# Designing an antibody Fv against a putative bacterial transcription factor

The target is a putative transcription factor from Gammaproteobacteria, possibly just one domain of it.

Target sequence: MVEPEQIKKAFGEVLREERLKAGLSQERLALQCGIDRTFVSMLERGLRQPSLVTLFVVSKELSLSPSELLDQVLADLVNRKALPP

The site is largely helical and rich in acidic side chains. The binder is an antibody Fv with heavy and light variable domains.

Starting design: VH: EVQLQESGPSLVKPSQTLSLTCSVTGDSISVGRRSWIRKFPGNKLEYMGYINNFGITSYHPSLKSRISITRDTSKNQHYLQLSSVTTEDTATYYCANIKQGYWGEGTLVTVSA VL: DIVLTQSPATLSVTPGDSVSLSCRASQSVRNKLHWYQQKSHESPRLLIKYTFLLASGIPSRFSGSGSGTDFTLSINSVETEDFGMYFCQQSKGATVTFGGGTKLEIK

In silico complex, binder last:
């Protein structure tokens, strides 16, 4: 069973990586998503969990499908040995 | 079912512009990145560039001066133009959504006098 | 650009053999390494995403492993439909790049 803390950390790392690849600051991403910059910061640090709605909005603004973003989270969890391959 | 299909001339003369169309069915090109990749004789693959869902493009640095990727969302098509071609541009050209693993069938373009 | 070096260039095997194909990156791509199969006269077919994840519809005899700069595609008990070209592709860098390929052919 995957611990919630590991999921939050995996999501946060993936979010940060994709945001930087898109050339966006945390503030710019937050503005585009209609969420608080502090919330983006907390998500990236693994201190908060995203809602399903947040997942859809964030992936859209990063030019990704929600399934693509989740694939990266799953792969990161395998890398952390939180999931088997 | 998602299908991508390349179309355009199979023979282009040196110094001309290579123009290809990718027609997409079963998916909207307004979502995700739409890419062009080519395969040279000898099986070498080269990523040429993409256009994203905001209309922003990114090109391989070696092609940046000669390449243009555009789209028409109303026709659900995206396009490749490669100017000033030489025989070294002879390749099979693919359109793709690489992140989802969808590729067209590919079209061979030969550059020959 | 991140260079991907695949080895061997050609691998000759008998159906039923188990094989491993190598992809080595010039710098770390973390887990952003993907594998494609391309048979003659076909488009590339995604096999493995993000080092480990089996793409939809791909048989479980295919698997991926590795991290950073060293990656392996494994085929357990090669079947006749598996012969063809195999490419690795990285998505970590600013520019997507592909390996030179490994040809899997019948002995």
């Amino acid at each position: 069973m995957v611990e919630p803390e590991q999921i939050k950390k995996a999501f946060g790392e993936v979010l940060r990586e994709e945001r930087l690849k898109a050339g966006l600051s945390q503030e710019r991403l937050a503005l585009q998503c209609g969420i608080d910059r502090t919330f983006v910061s907390m998500l990236e640090r693994g201190l908060r969990q995203p809602s399903l709605v947040t997942l859809f909005v964030v992936s859209k603004e990063l030019s990704l499908s929600p399934s693509e973003l989740l694939d990266q989270v799953l792969a990161d969890l395998v890398n952390r040995k939180a999931l088997p391959p | 079912e998602v299908q991508l299909q390349e179309s355009g001339p199979s023979l282009v003369k040196p110094s001309q512009t290579l123009s290809l169309t990718c027609s997409v069915t079963g998916d909207s090109i307004s979502v995700g990145r739409r890419s062009w990749i080519r395969k040279f004789p000898g099986n070498k693959l080269e990523y040429m560039g993409y256009i994203n869902n905001f209309g922003i493009t990114s090109y391989h640095p070696s092609l940046k001066s000669r390449i243009s990727i555009t789209r028409d969302t109303s026709k659900n098509q995206h396009y490749l133009q490669l100017s000033s071609v030489t025989t070294e541009d002879t390749a099979t050209y693919y359109c793709a959504n690489i992140k989802q693993g969808y590729w067209g069938e590919g079209t061979l373009v030969t550059v020959s006098a | 650009d991140i260079v991907l070096t695949q080895s061997p260039a050609t691998l000759s095997v008998t159906p039923g053999d188990s094989v491993s194909l190598s992809c080595r990156a010039s710098q770390s791509v973390r887990n952003k390494l993907h594998w494609y199969q391309q048979k003659s006269h076909e488009s590339p077919r995604l096999l493995i995403k993000y080092t480990f994840l089996l793409a939809s519809g791909i048989p479980s005899r295919f698997s991926g492993s590795g991290s950073g700069t060293d990656f392996t595609l494994s085929i357990n008990s090669v079947e006749t439909e598996d012969f063809g070209m195999y490419f690795c592709q990285q998505s970590k860098g600013a520019t997507v790049t592909f390996g030179g390929g490994t040809k899997l052919e019948i002995k």

Binder residues carry the prefix H: or L:, and target residues carry none. Numbering is sequential along each chain. The site's acids include E13, E17, E18, E61, E68, D71 and D76, and among them lie K21, the S63–S65 loop and the nonpolar L74, A75 and V78.

All structures and binding effects here are computed, not measured. Each trial modifies the baseline, the best design so far, and is compared with it.

## The CDR-H2 and CDR-L2 contacts

Problem 1. H:N53 hydrogen-bonds to S63 and the K60 backbone. H:G32 grazes S63, L:K92 grazes E17 and K21, and H:I29 has no lasting contact. What consequence does H:I29→L/H:G32→K/H:N53→G/L:K92→E have for binding?

Solution. Predicted binding becomes weaker. H:K32 gains a backbone hydrogen bond to S63, but H:G53 and L:E92 lose touch with the target, and the H:F54–E61, H:Q100–S65 and L:R30–D76 contacts disappear. Removing the asparagine's bonding side chain plausibly contributes.

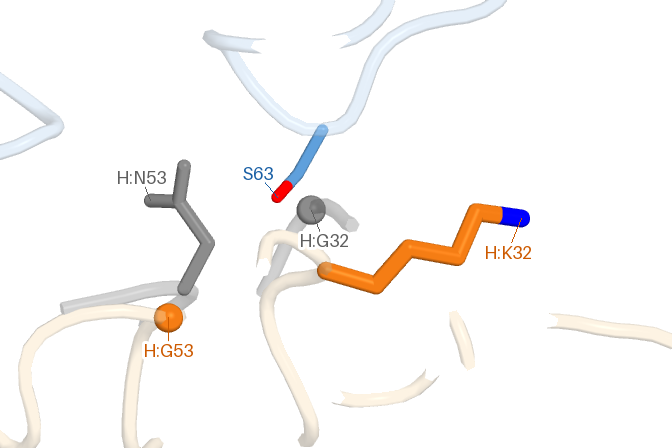
H:N53→G and H:G32→K near S63, with the old binder laid onto the new pose, old side chains gray, new ones orange and target residues blue. Here and below, any dashes link polar atoms that lie close in one sampled model; the discussion ignores those that don't recur across predictions.

Problem 2. H:F54 rests against E61. L:Y50 lies against D71, Q72 and A75 and hydrogen-bonds to Q72. Would H:F54→Y/L:Y50→F be worth keeping?

Solution. No, predicted binding declines. H:Y54 gains a hydrogen bond to E61, while L:F50 keeps its packing but cannot bond to Q72. The hydroxyl removed may be worth more than the one added, though neither substitution is tested alone.

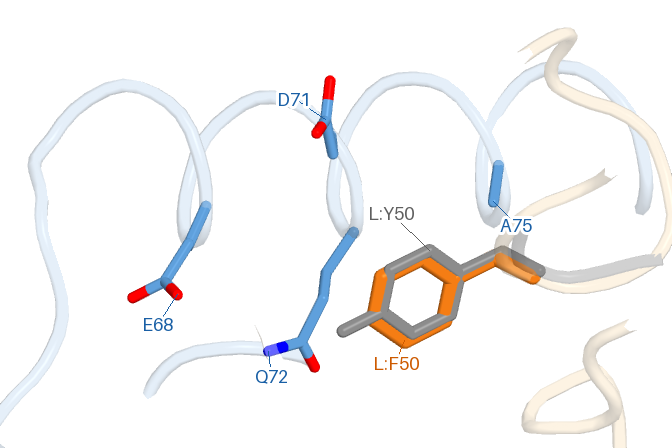
L:Y50→F beside E68, D71, Q72 and A75.

Problem 3. Alongside those same aromatics, L:L53 contacts D71 and L74, and L:N31 brushes A75, D76 and N79. Is H:F54→N/L:N31→L/L:Y50→A/L:L53→Y predicted to be affinity-enhancing, affinity-reducing or affinity-neutral?

Solution. Strongly affinity-reducing in the model. The complex is too uncertain for its contacts to be read. Losing the ring and hydroxyl of L:Y50 is one plausible cause among several.

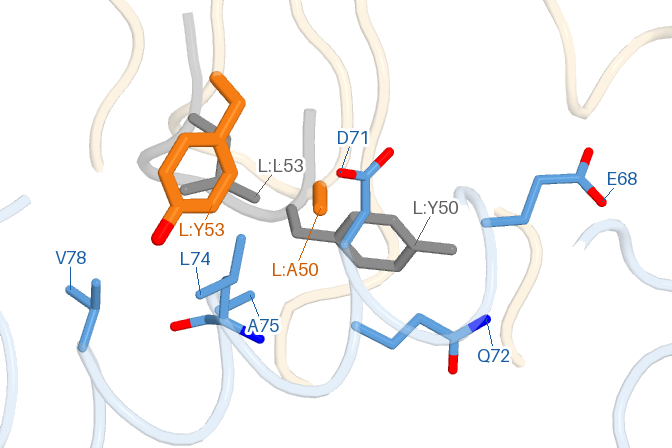
L:L53→Y and L:Y50→A near D71, Q72, L74 and A75.

## CDR-H3 and the surrounding loops

Problem 4. H:K99 in CDR-H3 forms a salt bridge with E18 and leans on L64 and E68, but sits near the positively charged K21. How does H:K99→Y affect binding?

Solution. Predicted binding becomes stronger, and this design becomes the baseline. H:Y99 gives up the salt bridge but retains the L64 and E68 packing. Elsewhere, H:N52 settles against S63 and L:F52 against N79. A neutral ring probably fills the space without repelling K21.

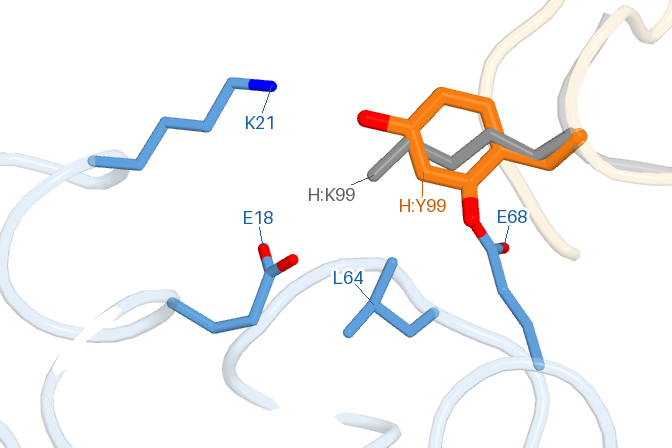
H:K99→Y among E18, K21, L64 and E68.

Problem 5. H:T57 in CDR-H2 makes no sustained contact with the target. Is H:T57→I worth adopting?

Solution. No, modelled binding declines. The isoleucine also stays clear of the target. H:Y99 gains hydrogen bonds to the backbones of S67 and E68, while H:Q100 loses its bond to S65. The effect seems indirect, and the contacts do not readily explain it.

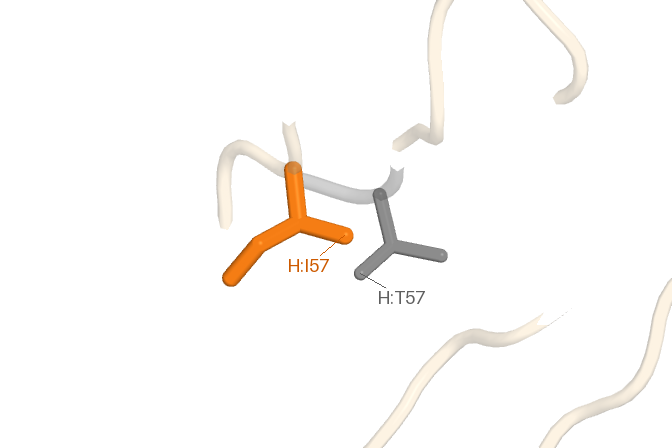
H:T57→I, with no target residue close enough to be drawn.

Problem 6. L:Y50 holds the helix around Q72. In CDR-L3, the L:S91 backbone hydrogen-bonds to K21, L:K92 lies against E17, and L:G93 skims K21. How would you categorise the predicted effect of L:Y50→T/L:S91→A/L:K92→Y/L:G93→T?

Solution. Strongly affinity-reducing, by prediction, with no reliable binding arrangement. Threonine probably cannot span the surface that tyrosine covers, but the altered CDR-L3 could also be responsible.

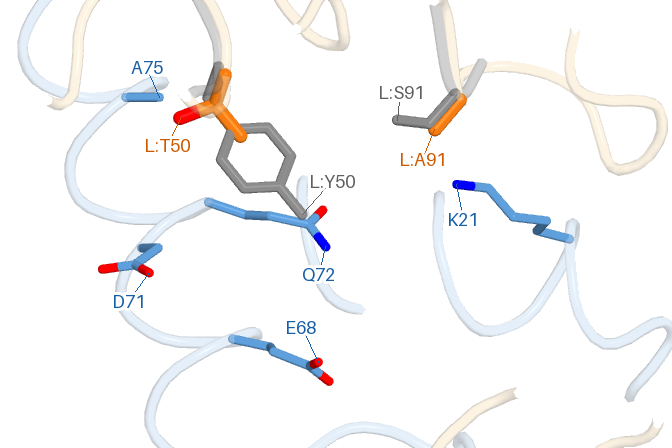
L:Y50→T and L:S91→A with K21, D71, Q72 and A75.

Problem 7. H:N52 nestles against S63 and hydrogen-bonds to it. L:K32 forms salt bridges with E17 and E18 and a hydrogen bond with Q72. What does H:N52→F/L:K32→R do to binding?

Solution. Predicted binding is about the same, so the baseline stays. L:R32 pairs with E17 and D76 and keeps the Q72 bond, and L:N31 gains a bond to D76. H:F52 touches S63 without bonding, while H:N53 and H:F54 lose contacts along K60–S63. Gains and losses may cancel.

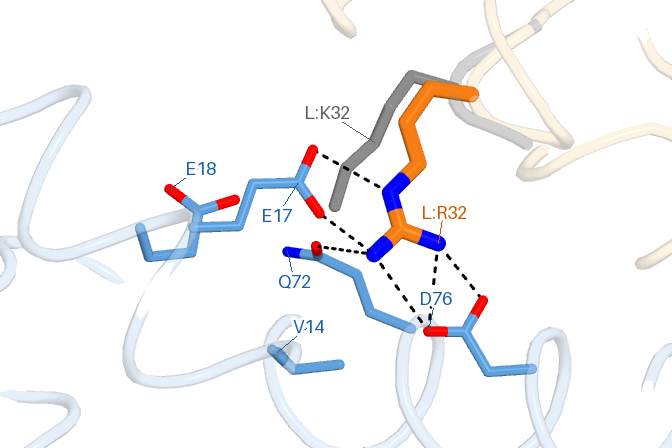
L:K32→R among E17, E18, Q72 and D76.

Problem 8. Neither H:I29 nor H:V31 in CDR-H1 consistently touches the target. Would H:I29→L/H:V31→S be worth keeping?

Solution. No, binding is expected to decline. Neither new residue engages the target, and H:F54 gains contact with K60, so the contacts leave the decline unexplained.

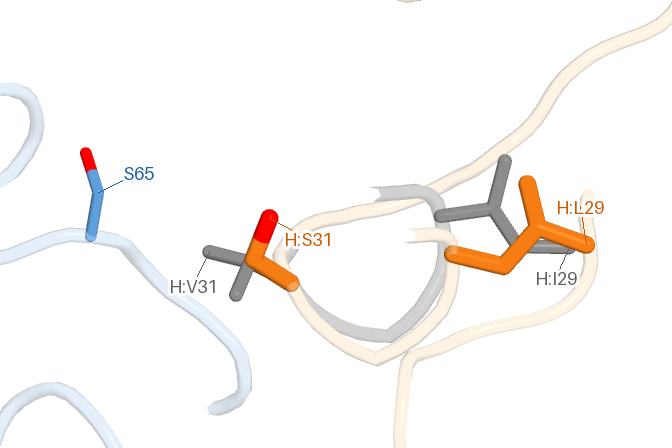
H:V31→S and H:I29→L, with S65 drawn.

Problem 9. H:N52 bonds to S63, H:Y99 covers L64 and E68, L:Y50 spans D71, Q72 and A75, and the L:S91 backbone bonds to K21. Which predicted affinity category fits H:N52→V/H:Y99→V/L:Y50→V/L:S91→D?

Solution. The set is predicted to be affinity-reducing. H:V99 and L:D91 preserve their predecessors' contacts, but H:V52 cannot hydrogen-bond to S63, and L:V50 reaches only A75. Smaller, nonpolar side chains probably give up more than a new H:R33–E18 salt bridge and other shifted contacts restore.

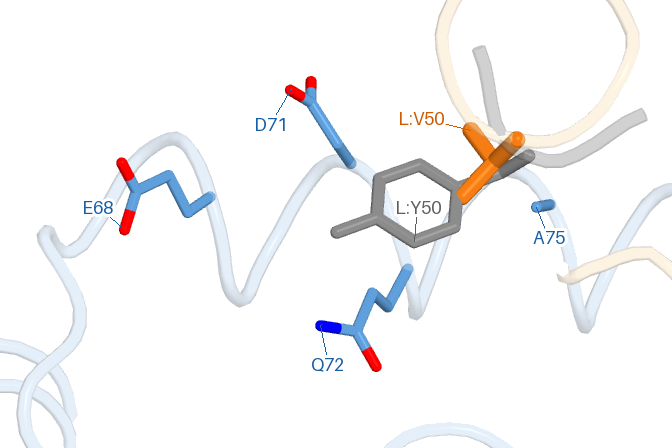
L:Y50→V beside E68, D71, Q72 and A75.

Problem 10. H:Y99 sits against L64 and E68, and its neighbour H:Q100 hydrogen-bonds to S65. What consequence does H:Y99→K/H:Q100→N have?

Solution. Predicted binding becomes much weaker. The lysine keeps the packing but does not recover its earlier salt bridge with E18. H:N100 only grazes S65 and E68, probably because it is shorter. The reversal at H:99 agrees with trial 4, and the lost bond may add to the cost.

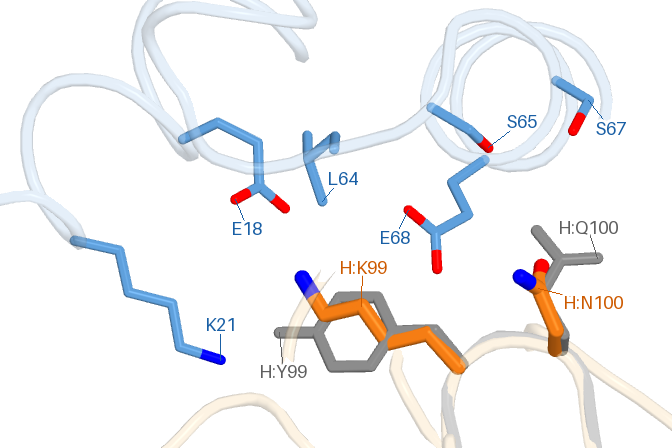
H:Y99→K and H:Q100→N near E18, K21, L64, S65 and E68.

## The aromatic contacts

Problem 11. H:F54 rests on E61, while L:F52 covers V78, N79 and P85. Should H:F54→G/L:F52→L be kept?

Solution. No, predicted binding declines sharply. H:G54 loses its hold on the target, and L:L52 touches only V78. Both rings probably supply useful surface at the edges of the site, though their shares cannot be separated.

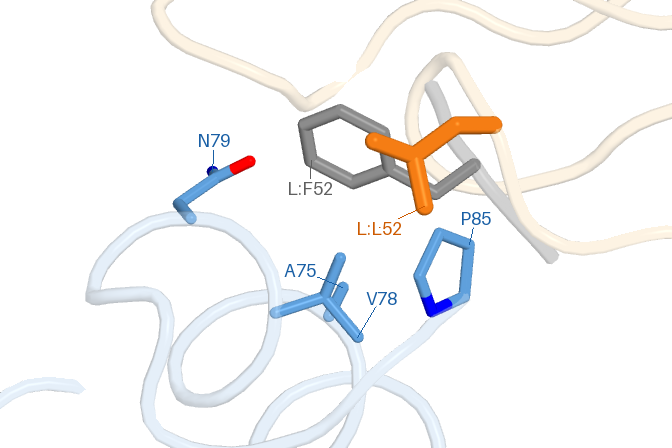
L:F52→L near A75, V78, N79 and P85.

Problem 12. H:Y99 contacts L64 and E68, and L:Y50 contacts D71, Q72 and A75. Categorise the predicted effect of H:Y99→W/L:Y50→R on affinity.

Solution. Strongly affinity-reducing in the prediction, which yields no dependable pose. Tryptophan may be too bulky here. Arginine, despite the nearby acids, may be a poor replacement for a flat ring against the helix.

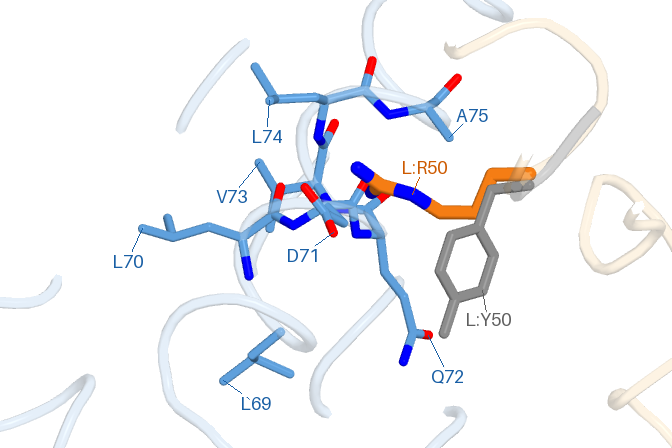
L:Y50→R near D71, Q72 and A75, with the variant laid onto the earlier design's pose.

Problem 13. L:R30 forms salt bridges with E13, E17 and D76. H:Y99 meets L64 and E68, L:F52 meets V78, N79 and P85, and the L:S91 backbone meets K21. How does H:Y99→D/L:R30→Y/L:F52→Y/L:S91→P affect binding?

Solution. Predicted binding becomes much weaker, and the binder's placement is uncertain. Charge is a likely factor, since the set removes a cation from an acidic patch and adds an anion near E18 and E68. Proline may also distort CDR-L3.

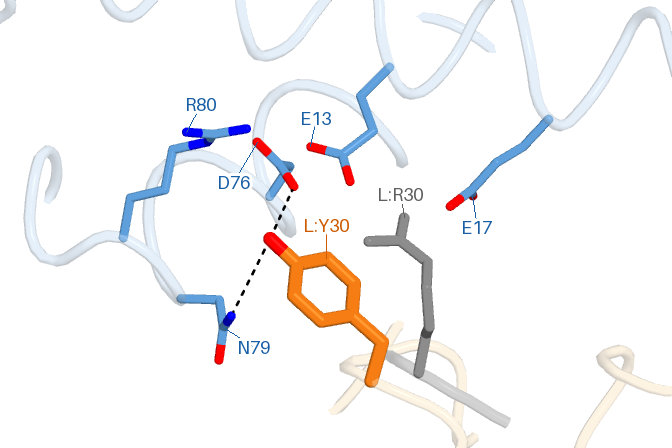
L:R30→Y beside E13, E17 and D76.

## Around K21, S63 and the acidic helices

Problem 14. L:S91 bonds to K21 through its backbone, and L:K92 lies against E17. Would L:S91→D/L:K92→E be worth keeping?

Solution. No, computed binding declines. Both new residues make backbone hydrogen bonds to K21, but L:D91 sits near the like-charged E68, and L:R30 loses its salt bridges with E13 and D76. The surrounding acids probably outweigh any attraction to K21.

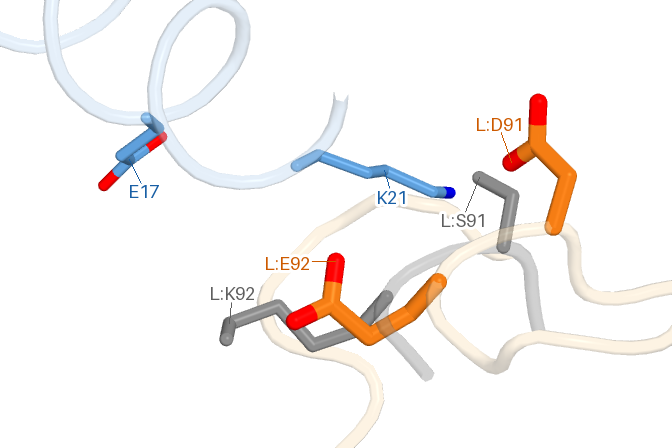
L:S91→D and L:K92→E near E17 and K21.

Problem 15. L:S91 again offers its backbone to K21, which L:G93 only brushes. Is L:S91→L/L:G93→E predicted to enhance affinity, reduce it or leave it unchanged?

Solution. It is affinity-enhancing in the model and becomes the baseline. L:L91 keeps the backbone bond, and L:E93 still only brushes K21. H:N53 gains a backbone bond to S63, while L:F52 leaves P85. Leucine might support the loop, or glutamate might attract K21 from a distance, but the contacts establish neither.

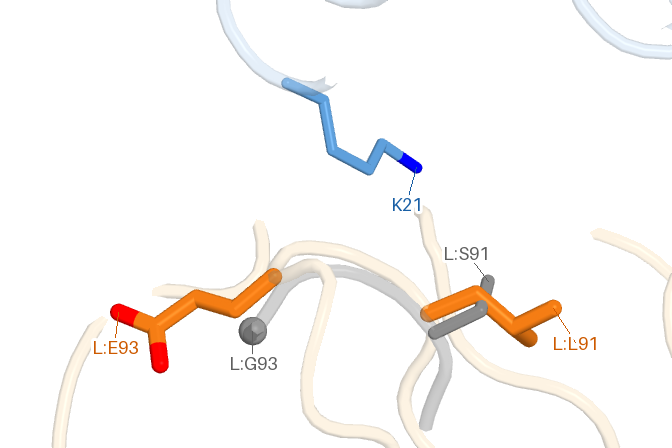
L:S91→L and L:G93→E beside K21.

Problem 16. H:R33 in CDR-H1 makes only glancing contact with K21, L62 and S63. H:I29, H:I56 and L:L54 have no persistent contacts. What does H:I29→L/H:R33→H/H:I56→V/L:L54→R do to binding?

Solution. Predicted binding becomes stronger, and the baseline takes on all these substitutions. H:H33 hydrogen-bonds to the S63 backbone and fits against S63 and L64, while the other new residues stay off the target. H:Y99 gains a bond to E18, though the H:N53–K60 and L:Y50–D71 contacts lapse. The compact histidine, which also removes a positive charge near K21, is the likeliest contributor but is not tested alone.

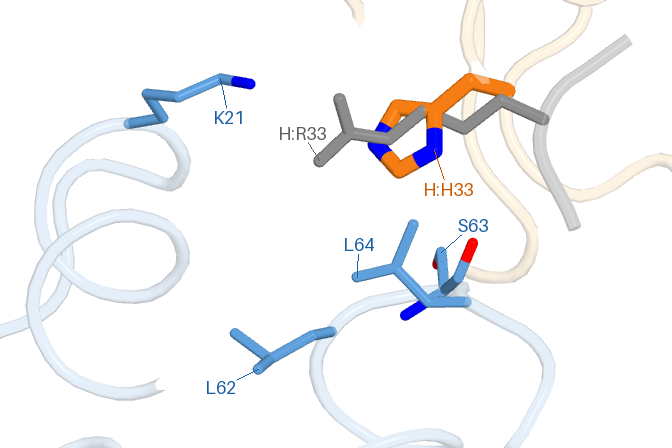
H:R33→H beside K21, L62, S63 and L64.

Problem 17. L:K32 binds E17 and Q72, L:F52 covers V78 and N79, L:L53 touches D71 and A75, and L:A94 skims K21. Is L:K32→R/L:F52→Q/L:L53→R/L:A94→Q worth adopting?

Solution. No, predicted binding declines sharply. L:R32 adds a salt bridge with D76 and L:R53 forms one with D71, but L:Q52 only grazes V78 and P85, and L:Q94 remains marginal. The binder shifts, and H:H33 and H:N53 lose contacts with S63. Added charge pairs apparently cannot compensate for the poorer fit.

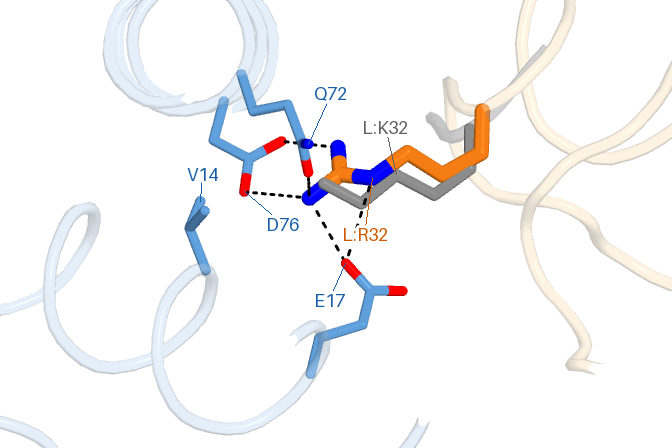
L:K32→R among V14, E17, Q72 and D76.

## What this target wants from a binder

The best design comes from trial 16 and carries H:I29→L/H:R33→H/H:I56→V/H:K99→Y/L:L54→R/L:S91→L/L:G93→E. It is predicted to bind far better than the starting design, with a confidently modelled interface.

Final design: VH: EVQLQESGPSLVKPSQTLSLTCSVTGDSLSVGHRSWIRKFPGNKLEYMGYINNFGVTSYHPSLKSRISITRDTSKNQHYLQLSSVTTEDTATYYCANIYQGYWGEGTLVTVSA VL: DIVLTQSPATLSVTPGDSVSLSCRASQSVRNKLHWYQQKSHESPRLLIKYTFLRASGIPSRFSGSGSGTDFTLSINSVETEDFGMYFCQQLKEATVTFGGGTKLEIK

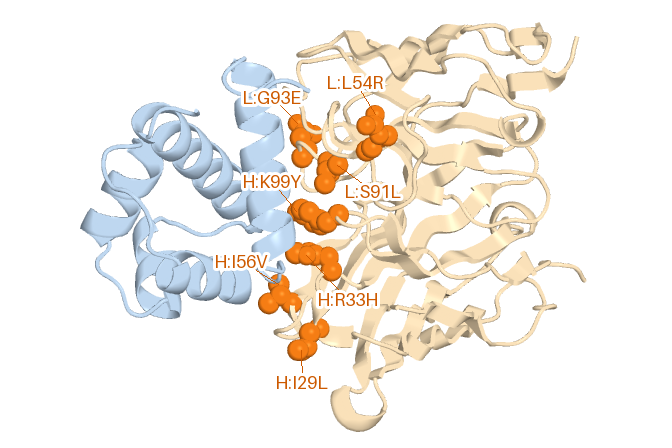
The whole final complex, with the target pale blue, the binder pale orange and side chains that differ from the start as orange spheres.

The predictions favor positive charge where it meets acids: L:R30 at E13, E17 and D76, L:K32 at E17, and the framework residue L:K49 at D71. Beside K21 they favor a neutral tyrosine at H:99, which in the final model hydrogen-bonds to E18 and K21 while covering L64 and E68. This is the only improvement traced to a single substitution.

Along the helix from E68 to N79, the models favor a ring with a hydroxyl at L:50 and nonpolar packing from L:F52 and L:L53. Around K60–L64, they favor compact polar residues, H:H33 and H:N53, flanked by the ring of H:F54. The backbone at L:91 bonds to K21 with several different side chains, and the best design has leucine there.

The predictions discourage replacing the interface aromatics, placing acids at L:91 and L:92 together, and trading close packing for extra salt bridges. Most of these lessons come from grouped substitutions, so they are less certain for any one position. Even residues that never touch the target need care, since H:T57→I alone weakens predicted binding.